Researcher: The target is the nucleotide exchange factor GrpE from Spirochaetota: MEKNMGDTGDKVETGEDVMKLVRNNEIKLTNILTKMVFLESSLDEILDKEEQENEKSFLSLIPIFDNLDAACNSALESENPELGKGLEIVKSKLLQYYSPQGLTPSAELGMKFDPRFHEAVGTAANSTEPGLISDVIVQGWLLAGKVLRFAKVIITT

The starting nanobody is: EVQLVESGGGLVQPGGSLRLSCAASGVTLSNGYTGWFRQAPGKGREFVATHYSTDYFGRTNYADSVKGRFTISRDNAGNSVYLQMNSLRAEDTAVYYCLFWKYDDDNPAEEYDYWGQGTQVTVSS

In silico complex, binder last:
Amino acid sequence: MEKNMGDTGDKVETGEDVMKLVRNNEIKLTNILTKMVFLESSLDEILDKEEQENEKSFLSLIPIFDNLDAACNSALESENPELGKGLEIVKSKLLQYYSPQGLTPSAELGMKFDPRFHEAVGTAANSTEPGLISDVIVQGWLLAGKVLRFAKVIITT
Amino acid sequence: EVQLVESGGGLVQPGGSLRLSCAASGVTLSNGYTGWFRQAPGKGREFVATHYSTDYFGRTNYADSVKGRFTISRDNAGNSVYLQMNSLRAEDTAVYYCLFWKYDDDNPAEEYDYWGQGTQVTVSS
Repeated sequence: MEKNMGDTGDKVETGEDVMKLVRNNEIKLTNILTKMVFLESSLDEILDKEEQENEKSFLSLIPIFDNLDAACNSALESENPELGKGLEIVKSKLLQYYSPQGLTPSAELGMKFDPRFHEAVGTAANSTEPGLISDVIVQGWLLAGKVLRFAKVIITT
Repeated sequence: EVQLVESGGGLVQPGGSLRLSCAASGVTLSNGYTGWFRQAPGKGREFVATHYSTDYFGRTNYADSVKGRFTISRDNAGNSVYLQMNSLRAEDTAVYYCLFWKYDDDNPAEEYDYWGQGTQVTVSS
């Protein structure tokens, strides 16, 4: 503030010069605001794309878990059930690795049916409490509480 | 155009056997879930059997009411799914539906589900 009078060589001399300076500054401000709006829009687009790519990465794991579940089932029904137990350990370790990142299965036997996460595709007669999951036909998955894929389940009646 | 066509239903005496077939066209029955559901008049759709298959592995599930009596199988070369039904009982009387559920490998939130028109099975003495 104190230096504006010490450098007098560049002072505006006329009313027309002042009006020109004000107009130039208005143009600069308008250009800056336009660029800020553009940058804000571009940043939002980049953040949305990054979130979609992260979700796509987790989506690609679902078929791997489907295949691993099928492998476990096949091995447990074979003449070598110890292979099935080993595969269950591998599945458990993968779940432990991804669970802190928010990837969790949504259905298990004995769980109460919840239409936010499960699709009931049929029923089974049962002498126990109604409305429980009696079988998981297709496993469902959540990412940080968001449904990636609904589970297809059989429920008790 | 995808079609699932069931056949092999009919009238059978208690203790008898039937083999249901489901022929698919317009879709390849691979890397997905196939199965059978049934519905008796005035009742809800009941799970019977499902089969998930990849190139190397399979998983089968049966309803408790049919375990040991029914067997699901699949013929990839003939693009068909079968249900062998033995020791049939009156309570097995229903319309039997073939199904195929496929999830997109790149986007598993996208699903394709196909159902047949059904075939009647009647178990009567």

Modeller: Every structure and binding outcome here is predicted rather than measured.

Researcher: With each chain numbered sequentially, what does the nanobody replacement W101F do?

Modeller: It is predicted to be tolerated, with about the same affinity. In CDR3, W101 rests against the target's V121, I137, V138 and K152. The smaller phenylalanine keeps only V121 and K152, while the binder's R45 gains backbone hydrogen bonding to target T123, which may compensate. The starting design remains the template, the best design so far, on which the next step builds.

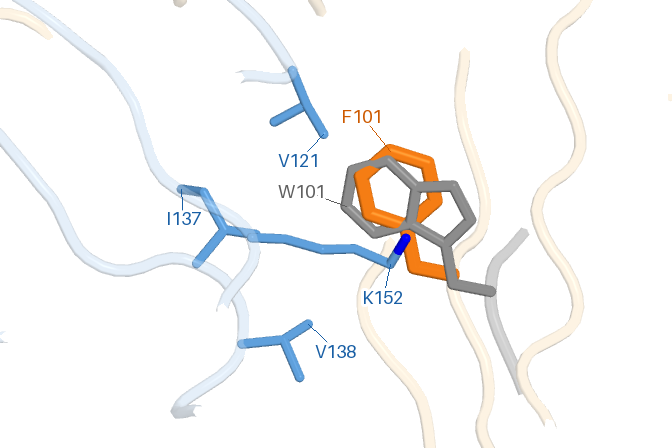
W101F beside target V121, I137, V138 and K152, with the old side chain gray, the new one orange and target residues blue. The close-ups each come from a single predicted structure, whose polar contacts are dashed; the text goes by what most predictions agree on, which may be fewer bonds.

Researcher: What about T54Q, in CDR2?

Modeller: Predicted affinity is lower. The threonine sits against the target's N67, and the glutamine variant cannot be placed reliably. A longer, more flexible side chain may fit poorly beside that helix, so T54 stays.

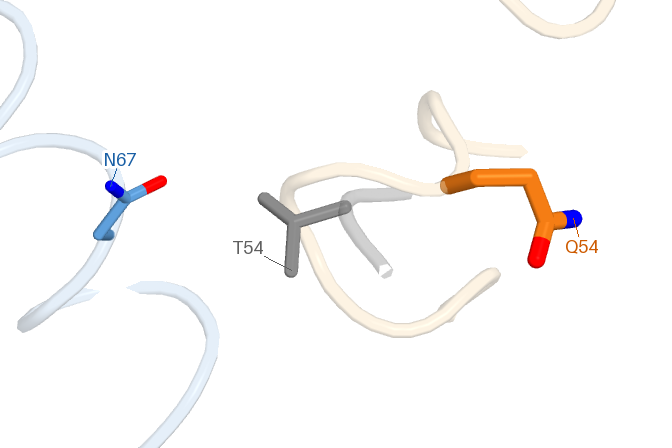
T54Q next to the target's N67.

Researcher: How do Y33F and Y52R fare together?

Modeller: They are predicted to destabilize the complex. Y33, in CDR1, touches target V138, while Y52, in CDR2, lies on target D66 and A70 and hydrogen-bonds to N67. The variant has no dependable binding mode, so I cannot separate the loss of a hydroxyl at 33 from the loss of a ring at 52. Both tyrosines stay.

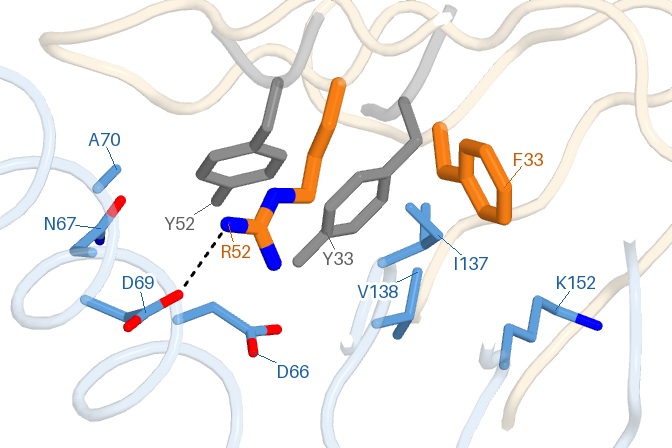
Y33F and Y52R, with target residues including D66, N67, A70 and V138.

Researcher: And if Y52R comes with F57L?

Modeller: That pair is predicted to be damaging too, and is dropped. The CDR2 residue F57 covers the target's A70 and A71, whose small side chains leave room for a ring to lie close to the helix. Removing both aromatic rings may cost that fit, although the new arrangement is uncertain.

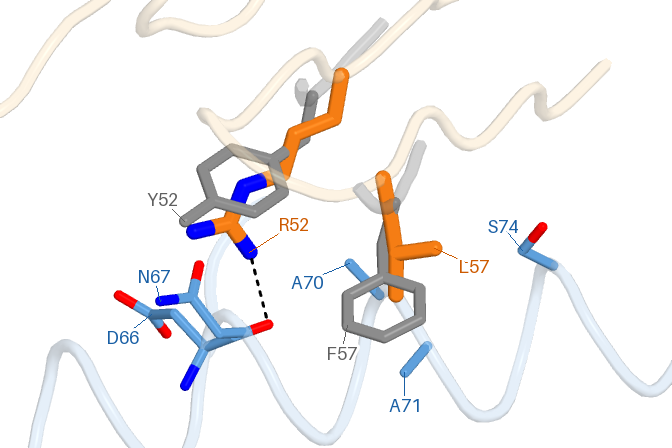
Y52R and F57L near target D66, N67, A70, A71 and S74.

Researcher: What happens with W101Q?

Modeller: Predicted affinity is lower, so the template stands. No reliable pose emerges. Since phenylalanine is tolerated on this template, I infer that target V121 and the hydrocarbon stem of K152 suit a ring better than a polar amide.

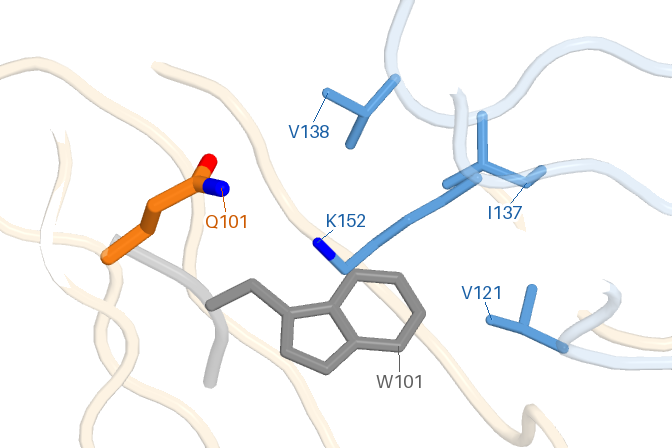
W101Q among target V121, I137, V138 and K152.

Researcher: Next is R59Q with W101T.

Modeller: This step is predicted to destabilize the complex and is not kept. R59, in CDR2, forms a salt bridge with target D69, touches A70 and N73, and hydrogen-bonds to the V136 backbone. Glutamine lacks its charge, and threonine lacks the broad surface of W101. Either loss could matter, and the variant's placement is unresolved.

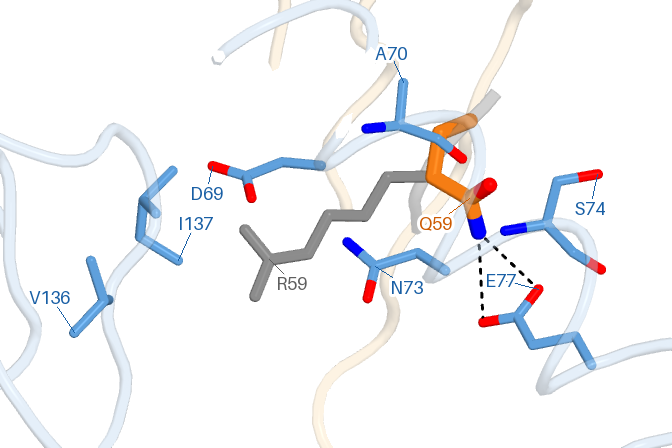
R59Q, with target residues including D69, A70, N73 and V136.

Researcher: What does D113E do in CDR3?

Modeller: Predicted affinity is much higher, and this becomes the template. The aspartate has no stable target contact, and the longer glutamate lies near the target's E119, a like charge that would ordinarily repel it. Elsewhere, the backbone of binder G58 gains a hydrogen bond to target S74. That may help, but the contacts do not really explain so large a gain.

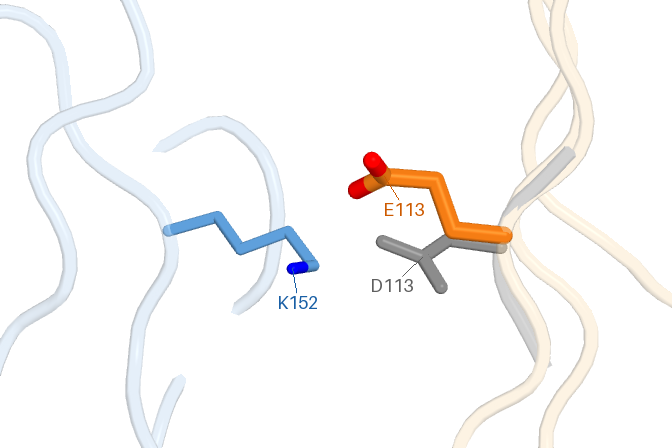
D113E shown with the target's K152.

Researcher: On that template, how do Y33E and G58D fare?

Modeller: They are predicted to be severely damaging. In this template, Y33 hydrogen-bonds to target D66 as well as touching V138, and the G58 backbone bonds to target N73 and S74. Glutamate could repel D66, while aspartate could strain a backbone shape suited to glycine. Without a trustworthy pose both ideas are guesses, and neither replacement is kept.

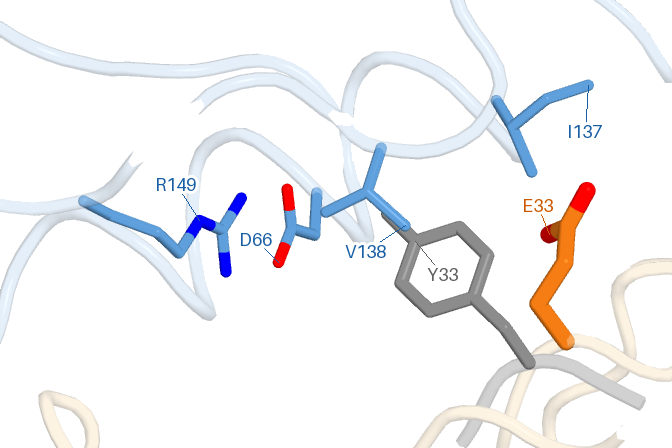
Y33E near target D66, I137, V138 and R149.

Researcher: What about Y33H with T54V?

Modeller: Predicted affinity is far lower, and the template is unchanged. Histidine is shorter than tyrosine and may fail to span target D66 and V138. Valine keeps threonine's shape but removes a hydroxyl beside target N67. The variant does not settle convincingly, and this pair cannot show which change is responsible.

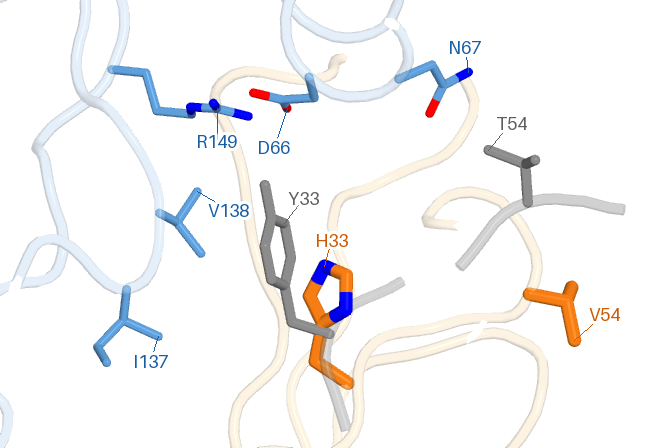
Y33H and T54V, with target residues including D66, N67 and V138.

Researcher: And T50V with W101F?

Modeller: Together they are predicted to destabilize the complex greatly, so both are discarded. T50, in CDR2, meets target I137, and W101 now rests on target V121, V138 and K152. Valine would seem a reasonable neighbour for isoleucine, but there is no reliable structure to show what fails.

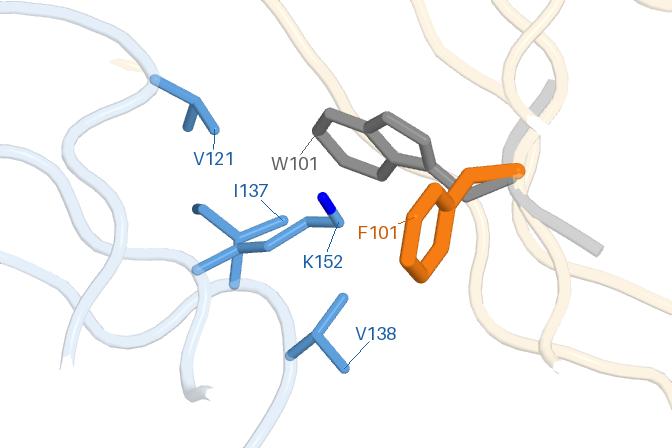
W101F, with the variant laid onto the earlier design's pose, beside target V121, I137, V138 and K152.

Researcher: What do F57I and G58D do?

Modeller: Predicted affinity is much lower, and the pair is dropped. F57 covers target A70, A71 and S74, whereas isoleucine meets N67, A70 and A71. D58 only grazes S74, without glycine's backbone bonds. The binder also loses the Y33 bond to target D66 and the T54 contact with N67. Binder F37, F47 and E113 gain interactions with target I154, T123 and K152 respectively, apparently too little to compensate.

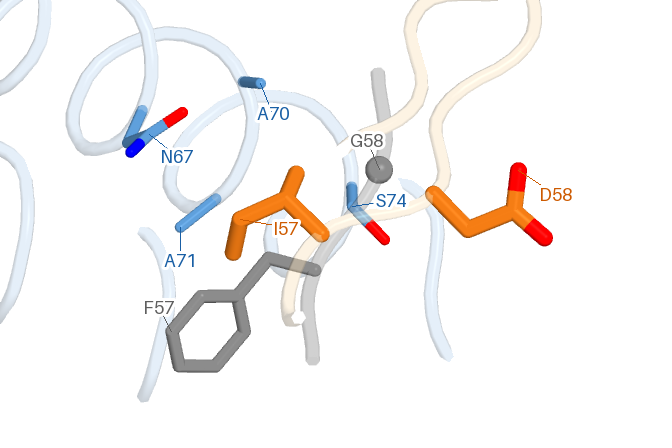
F57I and G58D beside target N67, A70, A71 and S74.

Researcher: How does W101F alone behave on this template?

Modeller: Here it is predicted to be highly damaging, with no clear binding mode. It could therefore account by itself for the loss seen when it is paired with T50V. The same replacement is tolerated before D113E, so its effect depends on the surrounding sequence. Perhaps the improved arrangement relies more on tryptophan's larger ring bridging target V121, V138 and K152. W101 stays.

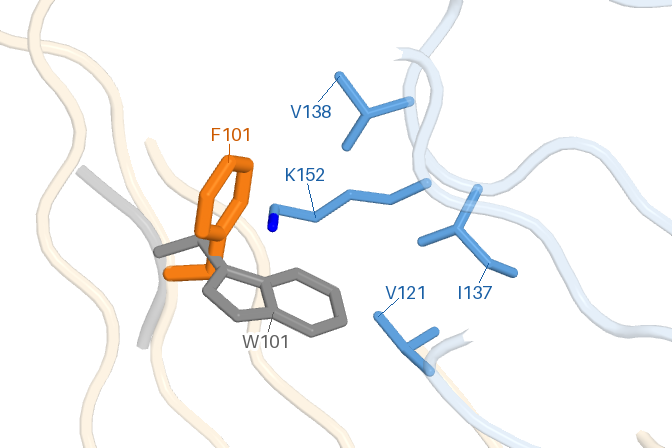
W101F among target V121, I137, V138 and K152.

Researcher: What does R59Y do?

Modeller: It is predicted to destabilize the complex. Tyrosine lies against target A70 and N73 but cannot replace arginine's salt bridge to D69. Binder Y33 and F37 gain some packing, yet Y33 loses its bond to target D66, T54 leaves N67 and F57 leaves S74. The charge seems to help seat CDR2 on the helix, and R59 stays.

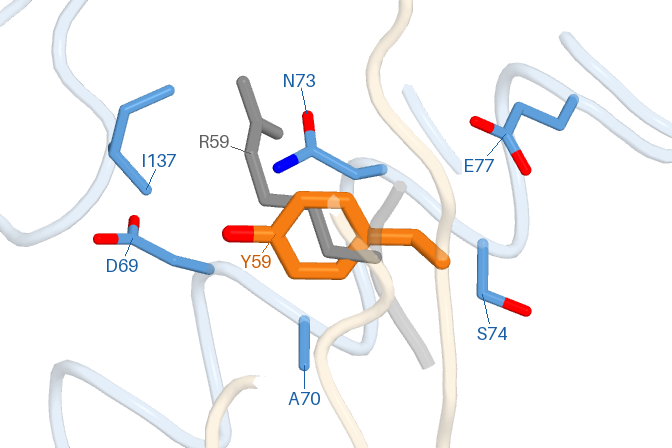
R59Y, with target residues including D69, A70, N73 and S74.

Researcher: How about Y33R?

Modeller: Predicted affinity is far lower, so tyrosine remains. Arginine could in principle pair with target D66, but no convincing pose appears. The site may need a rigid ring against V138 that also holds a hydroxyl toward D66.

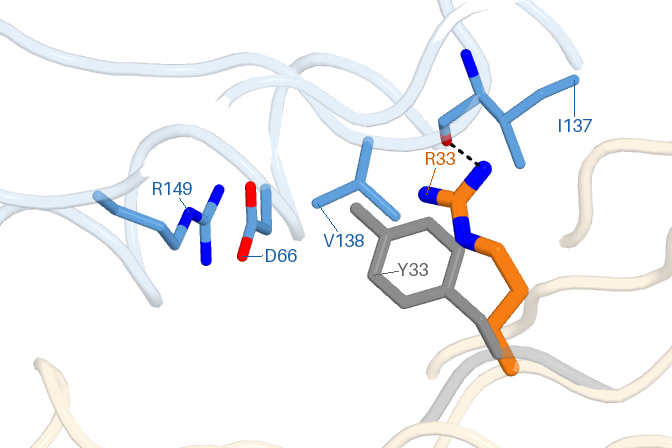
Y33R near target D66, I137, V138 and R149.

Researcher: And T50R with Y52L?

Modeller: That step is predicted to be very damaging and is set aside. It puts a long, charged side chain where threonine meets the target's nonpolar I137, and removes the tyrosine that bonds to N67. Either could disrupt the fit, though the variant's geometry is uncertain.

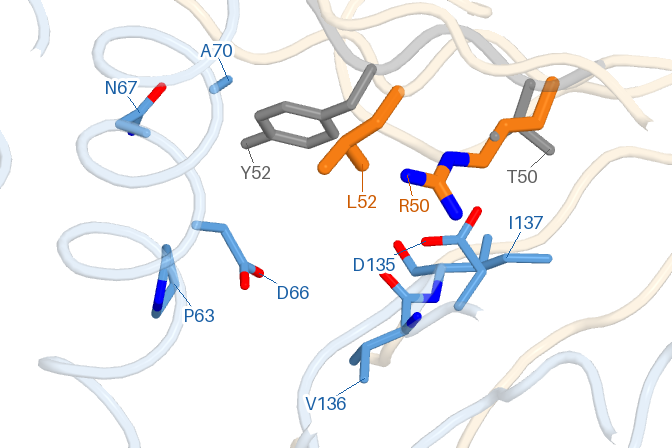
T50R and Y52L, with target residues including D66, N67, A70 and I137.

Researcher: What happens with R59G?

Modeller: It is predicted to destabilize the complex strongly and is not kept. Glycine only brushes target A70 and S74, and the D69 salt bridge disappears. Binder Y52 touches N67 without its hydrogen bond, and F57 loses A70 and S74. New links from binder R45 to target T123 and from E113 to K152 do not make up for this. Tyrosine costs less, suggesting that bulk matters here as well as charge.

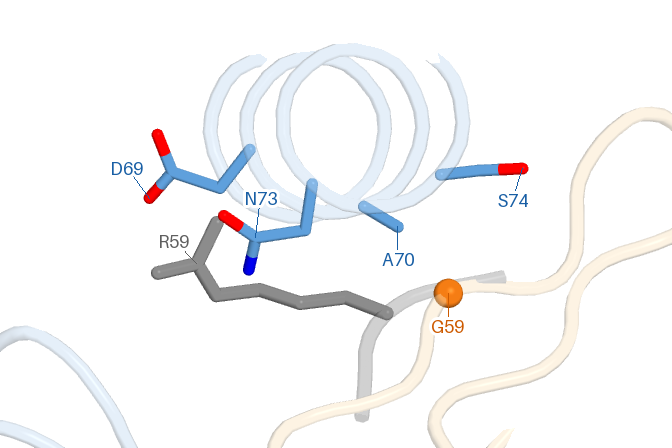
R59G beside target D69, A70, N73 and S74.

Researcher: How do T54V and D55G fare?

Modeller: They are predicted to be advantageous, and both join the template. Valine rests against target N67 as threonine does, and position 55 has no lasting target contact before or after. Glycine might ease the CDR2 turn, or valine might pack better, but the contacts do not settle it and neither change is isolated.

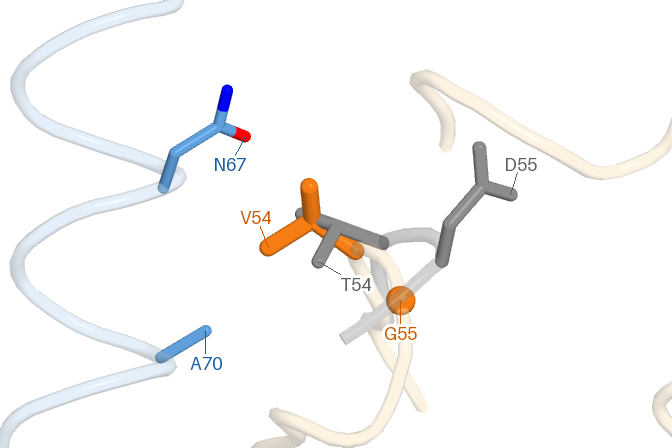
T54V and D55G near target N67 and A70.

Researcher: From there, what about W101F with K102Y?

Modeller: Predicted affinity is lower, so neither is adopted. Phenylalanine keeps target V138 and K152 but loses V121, and binder Y33 loses its bond to D66. Neither lysine nor tyrosine at 102 consistently touches the target. The smaller ring is a plausible cause, though K102Y could act indirectly.

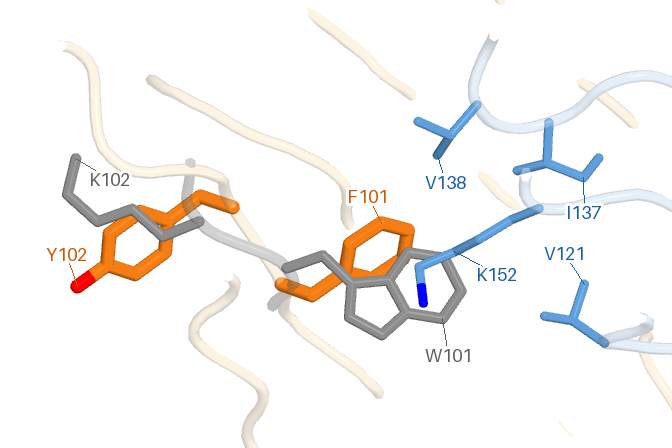
W101F and K102Y with target V121, I137, V138 and K152.

Researcher: Which design is best overall?

Modeller: The one carrying T54V, D55G and D113E. Its predicted affinity is much higher than the starting design's, with moderate confidence in the interface. Its sequence is: EVQLVESGGGLVQPGGSLRLSCAASGVTLSNGYTGWFRQAPGKGREFVATHYSVGYFGRTNYADSVKGRFTISRDNAGNSVYLQMNSLRAEDTAVYYCLFWKYDDDNPAEEYEYWGQGTQVTVSS

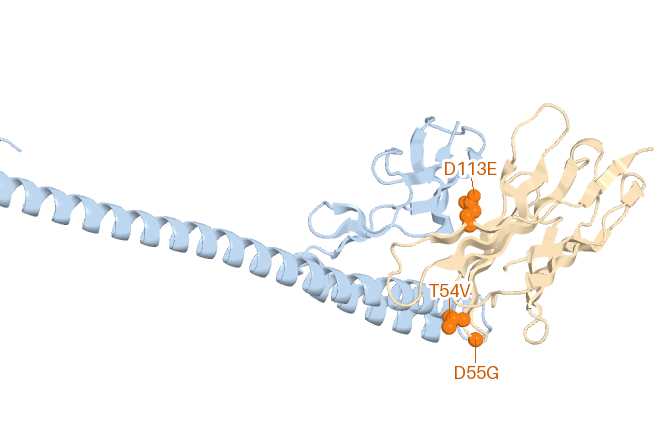
The whole final complex, with the target pale blue, the binder pale orange and side chains that differ from the start as orange spheres.

Researcher: What does this target want from a binder?

Modeller: Along the target helix from D66 to S74, the predictions favor aromatic rings at binder positions 52 and 57, glycine at 58 for backbone hydrogen bonding, and arginine at 59, which pairs with target D69 and D135 in the final model. Binder Y33 links that helix to V138 on a strand.

Over the target's V121, V138 and K152, they favor tryptophan at 101. Binder F37, F47, T50, Y103 and P108 add packing, and E111 pairs with target K152, though none of these is varied alone. They also favor E113, and V54 together with G55, for reasons the contacts leave open.

They disfavor charged residues at 33, glutamine at 54, loss of arginine at 59 and the combinations that remove Y52, F57 or G58. They also disfavor a smaller side chain at 101, where even phenylalanine is tolerated only in the starting design.